Mutating an antibody Fv against a Burkholderia PAAR domain-containing protein

The target, a PAAR domain-containing protein from Burkholderia: MTRSLIVLGNTSTHGGAVQTATTGLMVNGIPVAGHGDILQCPMHGPVALQASGSGMQSNGKAPIRDGDTAACGATLIASRSRVTWAG

The starting Fv (chains H: and L:, each numbered sequentially; target residues carry no prefix): VH: EVQLVQSGAEVKKPGESLKISCKGSGYTFTDYQIGWVRQMPGKGLEWMGVIYPKESKARYSPSFQGQVTISADKSISTAYLQWSSLKASDTAMYYCARIHIRTSRDDSGYYLDVWGKGTTVTVSS VL: QSVLTQPPSASGTPGQRVTISCSGSSSNIRYLDVYWYQQLPGTAPKLFIYRDDERASGVPDRFSGSKSGTSASLAISGLRSEDEADYYCAAFDMNTGELVFGTGTKVTVL

Predicted complex (target, then binder):
């Protein structure tokens, strides 16, 4: 099943924004985040993103998808993204 | 109806302590963050910091770190902004606001959707 | 810290179009949503525009938002006396981890 990709600036259930996005993929000109990229969380500070999928990687990193989590327990929200990724 | 009700105006002297309140109603208080915004007389809006009452965790803008304490009592749906020793430069209007975070792709964001009416704090000798 | 820069004032006569700029950076406006707040004299701010260009409930359609690169803009077409207020842009800054407000623009109706 597929879910929308998380890109630089997407928020979470804790708020904040994805600060780094190092997969090398782009959605509408915005970089796509991968496993180990950083969410700047207003509650917990900078925390790592955790990919749930075991599928394809880019630059050695699994892309983060809508509903994946950060280390602080926040759930990522793929606002305005239309591009999906198979898990 | 979602509301944030702030405590009344305060007139204080330098060196005194103060704790002002912001009571939320009409929603599940622990599901949202509460932010604090300062507006000095005739000046713009300044972000002070935020609390997530569910975790009792506050974070501060660097300019306000160590200058104020942000706290909450979730049993009475109330957030607080507190000074241990007021200065004349603390004279300002202080707003609390609820931070909206939606989980829908079509309606996501991080913004101040409900504002209190503000608490005027005057600190003068 | 990070600053969103707005002109300190803007003015027009009734019926004119007034545009307010908000200049930011790659850590905020370029990649993150921009919000606009109206503050009428003596009142708390109120959300007018969210997600760059979407009007909040009850906001007249003569208010519109836009964004290009690291700059955002609020336009008021058909200016009316009730539009006389202070206007603030806001965005989250991904480098500092905090919300940031613009410097504010006082709109005067002549």
């Amino acid at each position: 099943m597929t879910r929308s990709l998380i890109v630089l600036g997407n928020t979470s259930t804790h708020g904040g924004a994805v600060q780094t996005a190092t997969t090398g993929l782009m959605v509408n000109g915005i970089p796509v985040a991968g496993h180990g990229d950083i969410l700047q969380c207003p509650m917990h500070g900078p925390v790592a993103l955790q990919a749930s999928g075991s599928g394809m990687q880019s630059n050695g990193k699994a892309p983060i998808r809508d509903g994946d989590t950060a280390a602080c327990g926040a759930t990522l929200i793929a606002s305005r993204s239309r591009v999906t990724w198979a898990g | 109806e979602v509301q944030l009700v702030q405590s009344g105006a305060e007139v204080k002297k330098p060196g005194e302590s103060l704790k002002i309140s912001c009571k939320g109603s009409g929603y599940t208080f622990t599901d949202y963050q509460i932010g604090w915004v300062r507006q000095m007389p005739g000046k713009g809006l300044e972000w002070m910091g935020v609390i997530y009452p569910k975790e009792s965790k506050a974070r501060y803008s660097p300019s306000f770190q160590g200058q104020v304490t942000i706290s909450a009592d979730k049993s009475i749906s109330t957030a607080y902004l507190q000074w241990s020793s007021l200065k004349a430069s603390d004279t300002a209007m202080y707003y609390c606001a609820r931070i909206h975070i939606r989980t829908s792709r079509d309606d996501s964001g991080y913004y101040l959707d409900v504002w209190g009416k503000g608490t005027t704090v005057t600190v003068s000798s | 810290q990070s600053v969103l820069t707005q002109p300190p004032s803007a003015s027009g006569t009734p019926g004119q179009r007034v545009t307010i700029s908000c200049s930011g950076s790659s850590s905020n406006i370029r990649y993150l949503d921009v919000y606009w707040y109206q503050q009428l004299p003596g009142t708390a701010p109120k959300l007018f525009i969210y997600r760059d260009d979407e009007r909040a409930s009850g906001v007249p359609d003569r208010f519109s938002g836009s964004k290009s690169g690291t700059s955002a803009s609020l336009a008021i077409s058909g200016l009316r006396s009730e539009d006389e207020a202070d206007y603030y842009c806001a965005a989250f800054d991904m480098n500092t981890g905090e919300l940031v407000f613009g410097t504010g623009t006082k709109v005067t109706v002549l």

The structures here are computed, not measured, so every effect on binding is a prediction.

1. The first mutant changes Y to D at position H:52, in CDR-H2. Of the two, the starting design and the mutant, the better predicted binder is the mutant. The tyrosine rests against the target's M43, and the much smaller aspartate still reaches it, so this contact apparently does not need a ring. Nearby, H:E55 loses its hydrogen bond to H44. The contacts do not explain the gain, but the mutant becomes the incumbent.

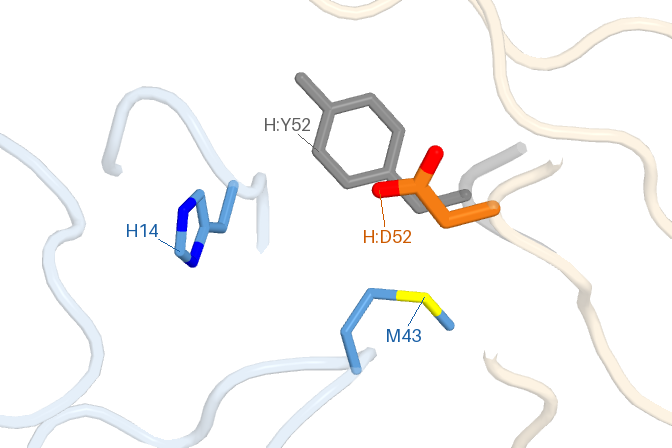
Y to D at position H:52 beside H14 and M43, with the old side chain in gray, the new one in orange and target residues in blue. Dashes in these pictures mark polar contacts in a single prediction; the description keeps to bonds found in a majority of the models.

2. Grafting I to M at position H:51 and F to L at position L:92 onto the incumbent loosens its predicted grip. H:I51 only grazes M43, and methionine makes no lasting contact. In CDR-L3, the ring of L:F92 spans G16, A17, Q40 and P42, whereas leucine reaches only G16. L:M94 also loses its backbone hydrogen bonds to Q19 and Q40. New hydrogen bonds, from H:E55 to H44 and from H:R59 to the C41 backbone, do not make up the difference. Losing the ring is the likelier cause, though the pairing leaves that open. The incumbent stays.

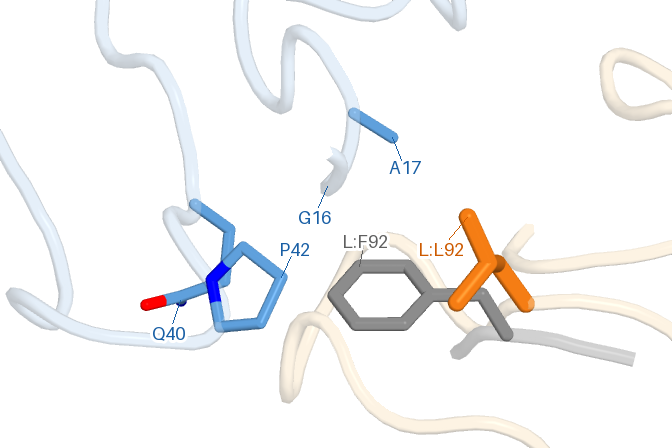
F to L at position L:92, with target residues G16, A17, Q40 and P42.

3. If Y to E at position H:110 and D to N at position L:33 are applied, binding is expected to drop sharply. In the incumbent, the CDR-H3 tyrosine lies against G15 and P42, while L:D33 forms a salt bridge with R82. The mutant has no reliable modelled placement, so its new contacts are unknown. Glutamate brings charge to a glycine and proline surface that suits a flat ring, and asparagine removes the charge that pairs with the arginine. Either could hurt, and neither is kept.

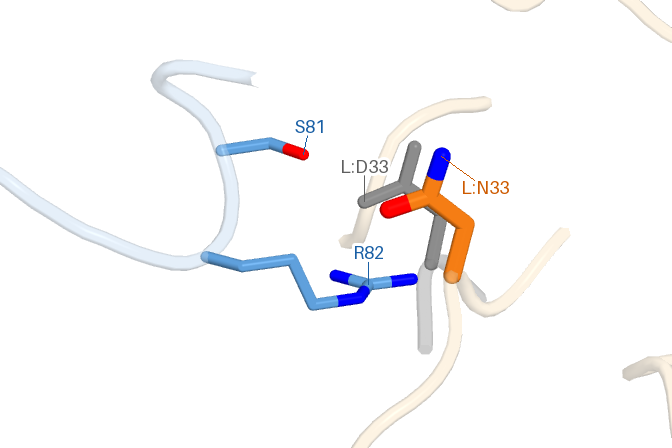
D to N at position L:33 near S81 and R82, with the mutant laid onto the earlier design's pose.

4. If Y to T at position H:110 and N to H at position L:95 are introduced, predicted binding weakens greatly. The model cannot settle on how this mutant sits. Threonine is probably too short to cover G15 and P42 as tyrosine does. L:N95 hydrogen bonds to Q40 through its backbone, which histidine could do in principle, though a bulkier side chain might shift the loop. The two effects cannot be separated, and both mutations are dropped.

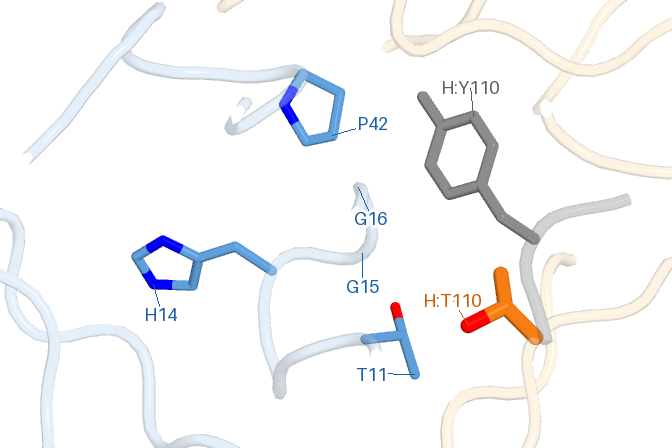
Y to T at position H:110, with target residues T11, H14, G15, G16 and P42.

5. If D to H at position H:106 and F to N at position L:92 are made, the Fv is predicted to bind far worse. The incumbent uses H:D106 for a salt bridge with R80, and L:F92 to cover G16, A17, Q40 and P42. No trustworthy complex emerges for the mutant. Histidine gives up the negative charge, and a small, polar asparagine is a poor stand-in for a broad nonpolar ring. This fits the suspicion from mutant 2 that L:92 needs its phenylalanine, without proving it. The incumbent is unchanged.

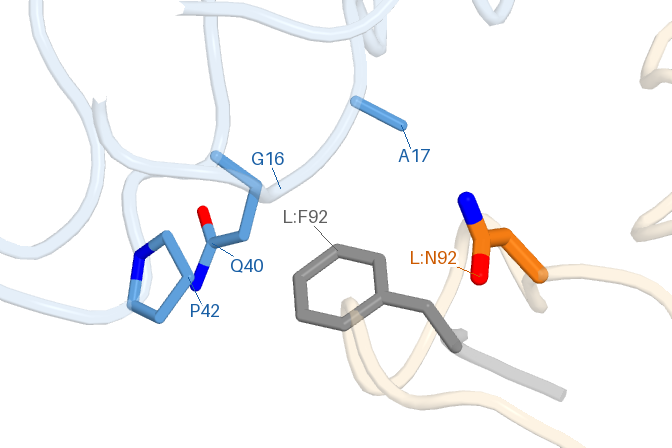
F to N at position L:92, with target residues G16, A17, Q40 and P42.

6. The mutant with R to W at position H:59 and Y to F at position H:110 shows a large predicted affinity loss. Both original residues touch P42, with H:R59 also lying along M43 and H:Y110 along G15. The mutant's position on the target is too uncertain to read. Phenylalanine keeps the ring and sheds only a hydroxyl, so suspicion falls on the rigid, bulky tryptophan replacing a flexible arginine. Still, the hydroxyl may matter, and neither mutation is carried forward.

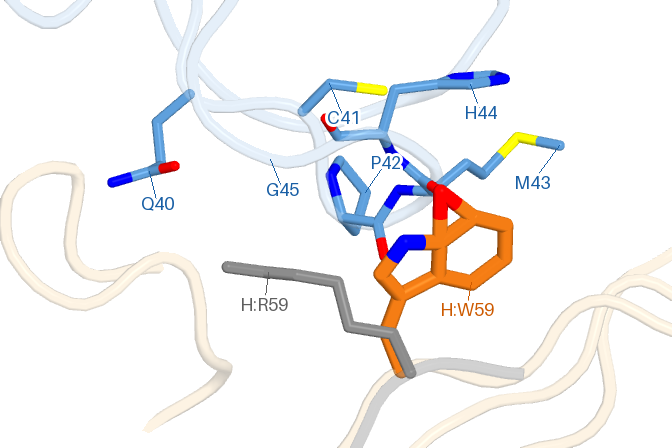
R to W at position H:59, beside the target stretch from Q40 to G45.

7. Between the incumbent and a mutant with V to P at position H:50 and D to N at position H:52, the incumbent is by far the better predicted binder. Both original CDR-H2 residues lean on M43, and the mutant finds no convincing docking arrangement. Proline restricts the backbone and removes an amide hydrogen, which could distort the strand leading into this loop. Asparagine keeps aspartate's shape and seems the milder change, although that is an inference. Both are set aside.

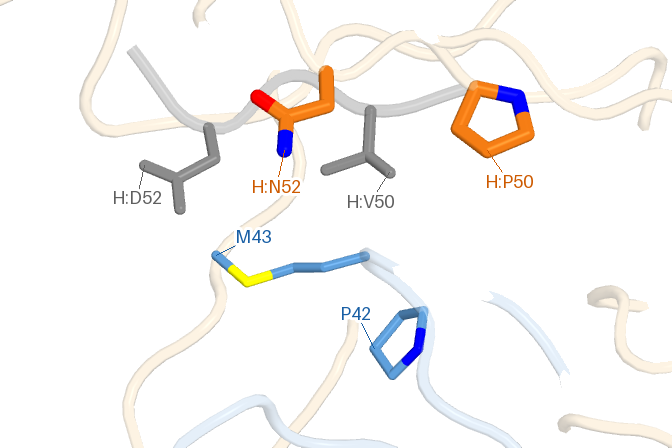
V to P at position H:50 and D to N at position H:52, with target residues P42 and M43.

8. Grafting R to H at position H:59 alone onto the incumbent weakens its modelled hold. Histidine keeps the contacts with P42 and M43 and even adds a hydrogen bond to the P42 backbone. Farther away, H:R105 loses its hydrogen bond to the A78 backbone. The local contacts do not account for the decline, but this single mutation does show that the model prefers arginine here, perhaps for its reach or charge. H:R59 stays.

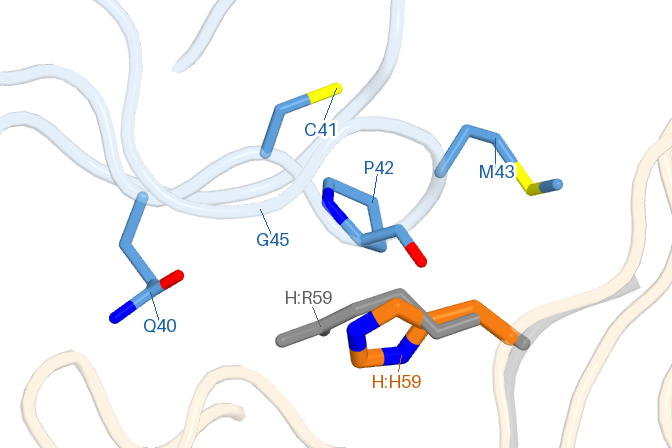
R to H at position H:59, with target residues Q40, C41, P42, M43 and G45.

9. If T to S at position H:103 and M to F at position L:94 are applied, predicted binding goes up. H:T103 sits against T13, while serine leaves it and just brushes I77. At L:94, phenylalanine retains methionine's contacts with L8 and Q19 and its backbone hydrogen bonds to Q19 and Q40, and extends onto A17. A broader nonpolar face over L8 and A17 is a plausible source of the gain, although the serine may contribute. Both mutations enter the new incumbent.

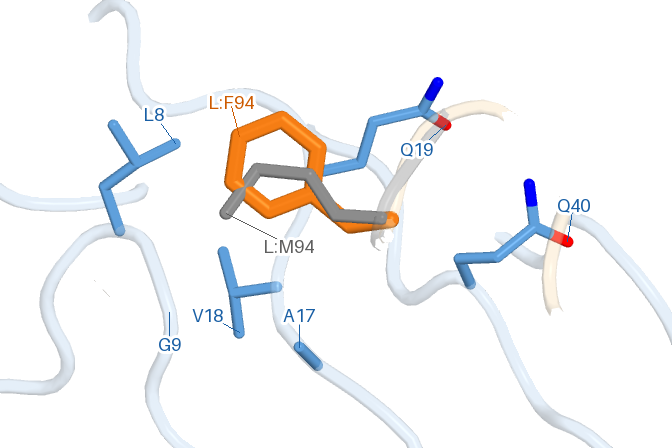
M to F at position L:94, with target residues L8, G9, A17, V18, Q19 and Q40.

10. If Q to I at position H:33 and F to M at position L:92 are introduced, binding is expected to become much weaker. H:Q33, in CDR-H1, lies against M43, and L:F92 still covers its patch from G16 to P42. The mutant cannot be placed with any confidence. Methionine is hydrophobic but lacks a flat face, so greasiness alone may not suffice at L:92. Isoleucine, meanwhile, replaces a polar side chain with one that branches close to the backbone and might fit poorly. The incumbent holds.

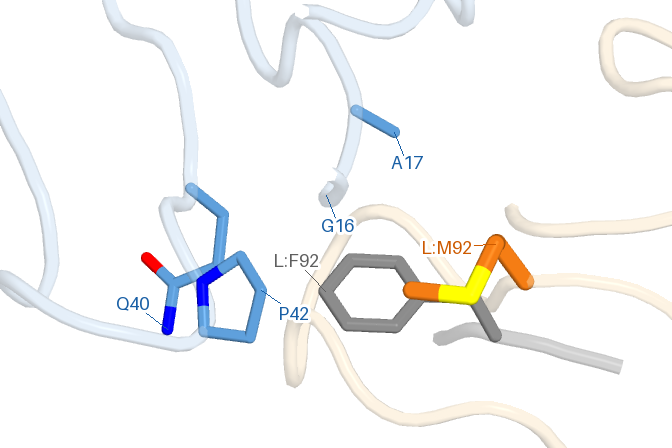
F to M at position L:92, with target residues G16, A17, Q40 and P42.

11. If I to V at position H:101 and S to P at position H:108 are made, the Fv is predicted to bind better. Both lie in CDR-H3. The isoleucine only skims T13 and G15, whereas the shorter valine settles against H14. The serine's faint contact with S79 gives way to equally faint proline contacts with T11 and I77. Valine may fit more snugly, and proline may steady this long loop, but neither can claim the credit alone. This mutant takes over as the incumbent.

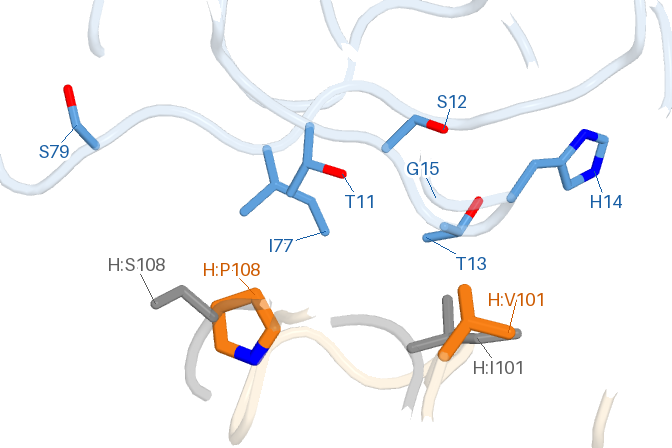
I to V at position H:101 and S to P at position H:108, with target residues including T11, T13, H14, G15, I77 and S79.

12. The mutant with Q to V at position H:33 and N to S at position L:95 gives a predicted affinity loss. Valine touches M43 as glutamine does, but H:K57 loses its own contact with that methionine. L:N95 hydrogen bonds to Q19, while serine only grazes Q19 and Q40, probably because it is too short to reach well. As in mutant 10, a branched aliphatic residue at H:33 accompanies a decline, again with a second suspect. Neither mutation is retained.

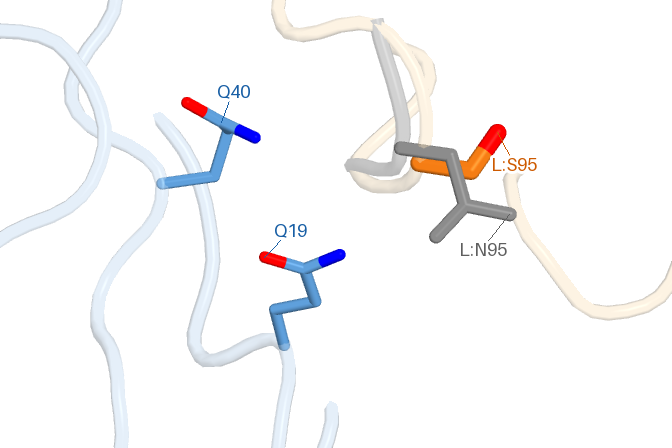
N to S at position L:95, with target residues Q19 and Q40.

13. Of the incumbent and a mutant with D to G at position H:52 and R to W at position H:105, neither is the clearly better predicted binder. Glycine nearly lets go of M43, and H:V50 and H:K57 lose it too. Tryptophan trades the arginine's salt bridge with D66 for light contacts with I77, A78, S79, S81 and R82. H:R59 loses its hydrogen bond to the C41 backbone but reaches G45, H:Q33 gains a hydrogen bond to the H14 backbone, and H:V101 picks up T13. The gains and losses seem to cancel, and the incumbent remains.

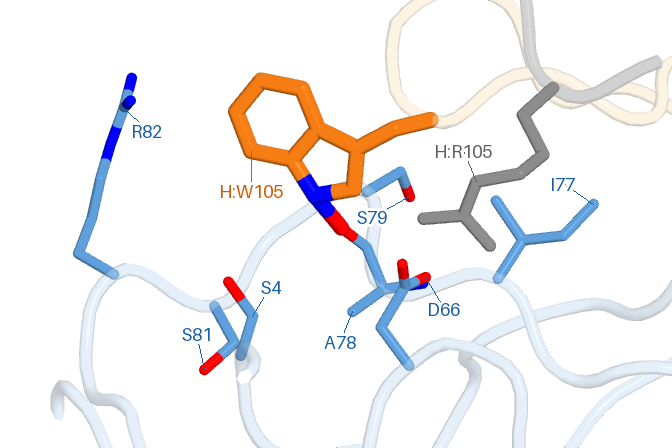
R to W at position H:105 near S4, D66, I77, A78, S79, S81 and R82, with the old binder laid onto the new pose.

14. Grafting V to N at position H:101 and Y to V at position H:110 onto the incumbent greatly loosens its predicted grip. The original pair covers H14, G15 and P42, and the mutant yields no dependable bound structure. Asparagine makes a nonpolar contact polar, and valine cannot match the breadth of tyrosine. Glutamate, threonine, phenylalanine and now valine at H:110 all accompany large losses, which points to the tyrosine even though each comes with another mutation. The incumbent stands.

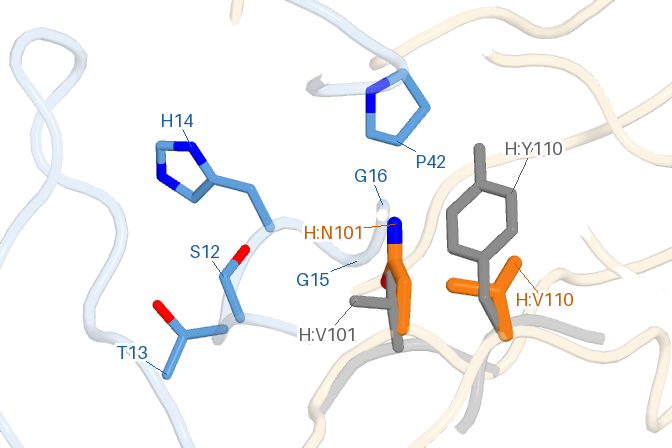
Y to V at position H:110 and V to N at position H:101, with target residues S12 through G16 and P42.

15. If Q to H at position H:33 and L to I at position L:99 are applied, binding is expected to rise. Histidine keeps glutamine's contact with M43, and neither residue at L:99 steadily touches the target, so the contacts offer no clear explanation. Unlike isoleucine and valine, histidine remains polar while presenting a flat ring, which may suit the methionine's sulfur. The isoleucine at L:99 could instead help indirectly by adjusting CDR-L3. Both are carried into the new incumbent.

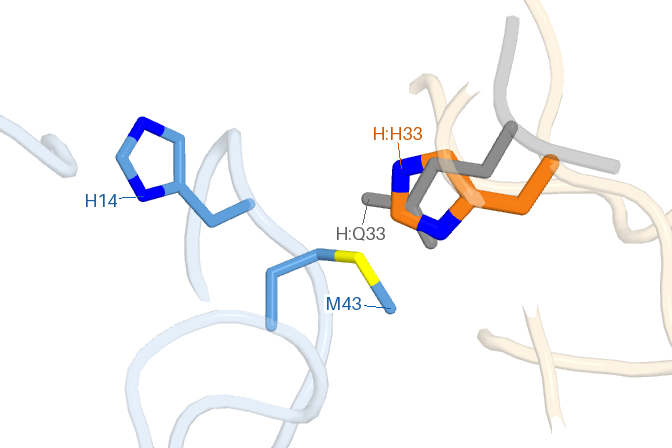
Q to H at position H:33, with target residues H14 and M43.

16. If L to D at position L:32 and R to G at position L:51 are introduced, predicted binding weakens. The CDR-L1 leucine covers G9 and A17, while aspartate hardly reaches A17 and brings charge to a nonpolar spot. In CDR-L2, glycine removes a positive charge that sits close to R80, but makes no stable contact of its own. L:N95 also loses its backbone hydrogen bond to Q40. Any relief from repulsion appears to be outweighed by these losses, so the incumbent is kept.

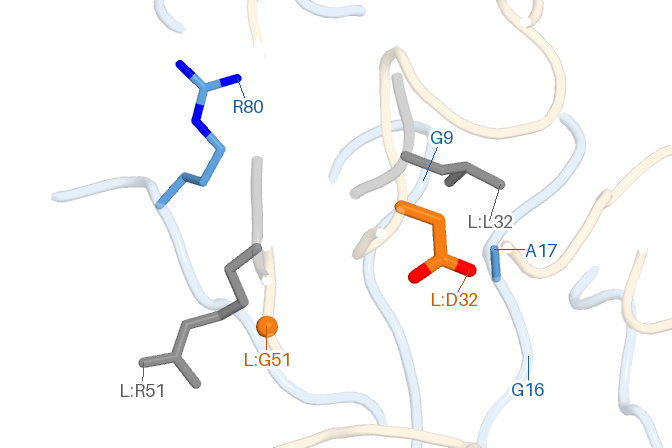
L to D at position L:32 and R to G at position L:51, with target residues G9, G16, A17 and R80.

The best design overall is mutant 15, which has a confidently modelled interface and is predicted to bind far better than the start. It carries H:H33, H:D52, H:V101, H:S103, H:P108, L:F94 and L:I99.

Its sequence: VH: EVQLVQSGAEVKKPGESLKISCKGSGYTFTDYHIGWVRQMPGKGLEWMGVIDPKESKARYSPSFQGQVTISADKSISTAYLQWSSLKASDTAMYYCARIHVRSSRDDPGYYLDVWGKGTTVTVSS VL: QSVLTQPPSASGTPGQRVTISCSGSSSNIRYLDVYWYQQLPGTAPKLFIYRDDERASGVPDRFSGSKSGTSASLAISGLRSEDEADYYCAAFDFNTGEIVFGTGTKVTVL

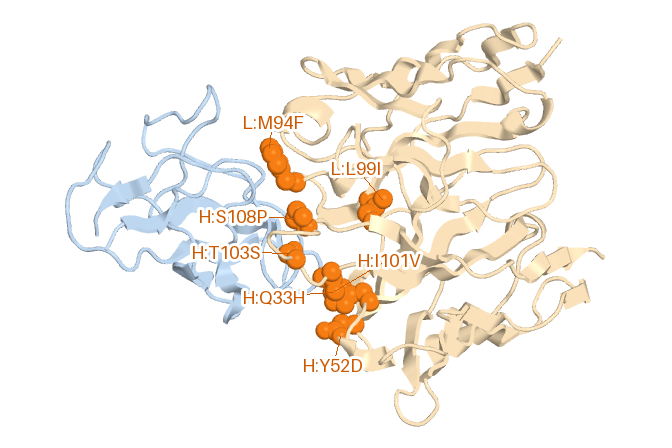
The whole final complex, with the target in pale blue, the binder in pale orange and side chains that differ from the start as orange spheres.

What does this target want from a binder? The predictions favor aromatic rings over its glycine, alanine and proline surfaces: H:Y110 on G15 and P42, L:F92 on G16, A17, Q40 and P42, and L:F94 on L8, A17 and Q19. Nonpolar contacts flank them, with L:Y31 on L8 and I30, L:L32 on G9 and A17, and a compact H:V101 on H14. The target's M43 is surrounded by H:H33, H:V50, H:D52, H:K57 and H:R59, and aspartate is preferred to tyrosine at H:52. The favored polar anchors are arginine at H:59, hydrogen bonding to the C41 and P42 backbone, and asparagine at L:95, which reaches Q19 with its side chain and Q40 with its backbone.

The predictions argue against replacing H:Y110, L:F92 or H:R59, shortening L:N95, or putting charge at L:32, proline at H:50 or a branched aliphatic residue at H:33. Removing the acids at L:33 and H:106, seen pairing with R82 and R80 in earlier models, also looks risky. Only the preferences at H:52 and H:59 rest on single mutations; the others are inferred from pairs and from the modelled contacts.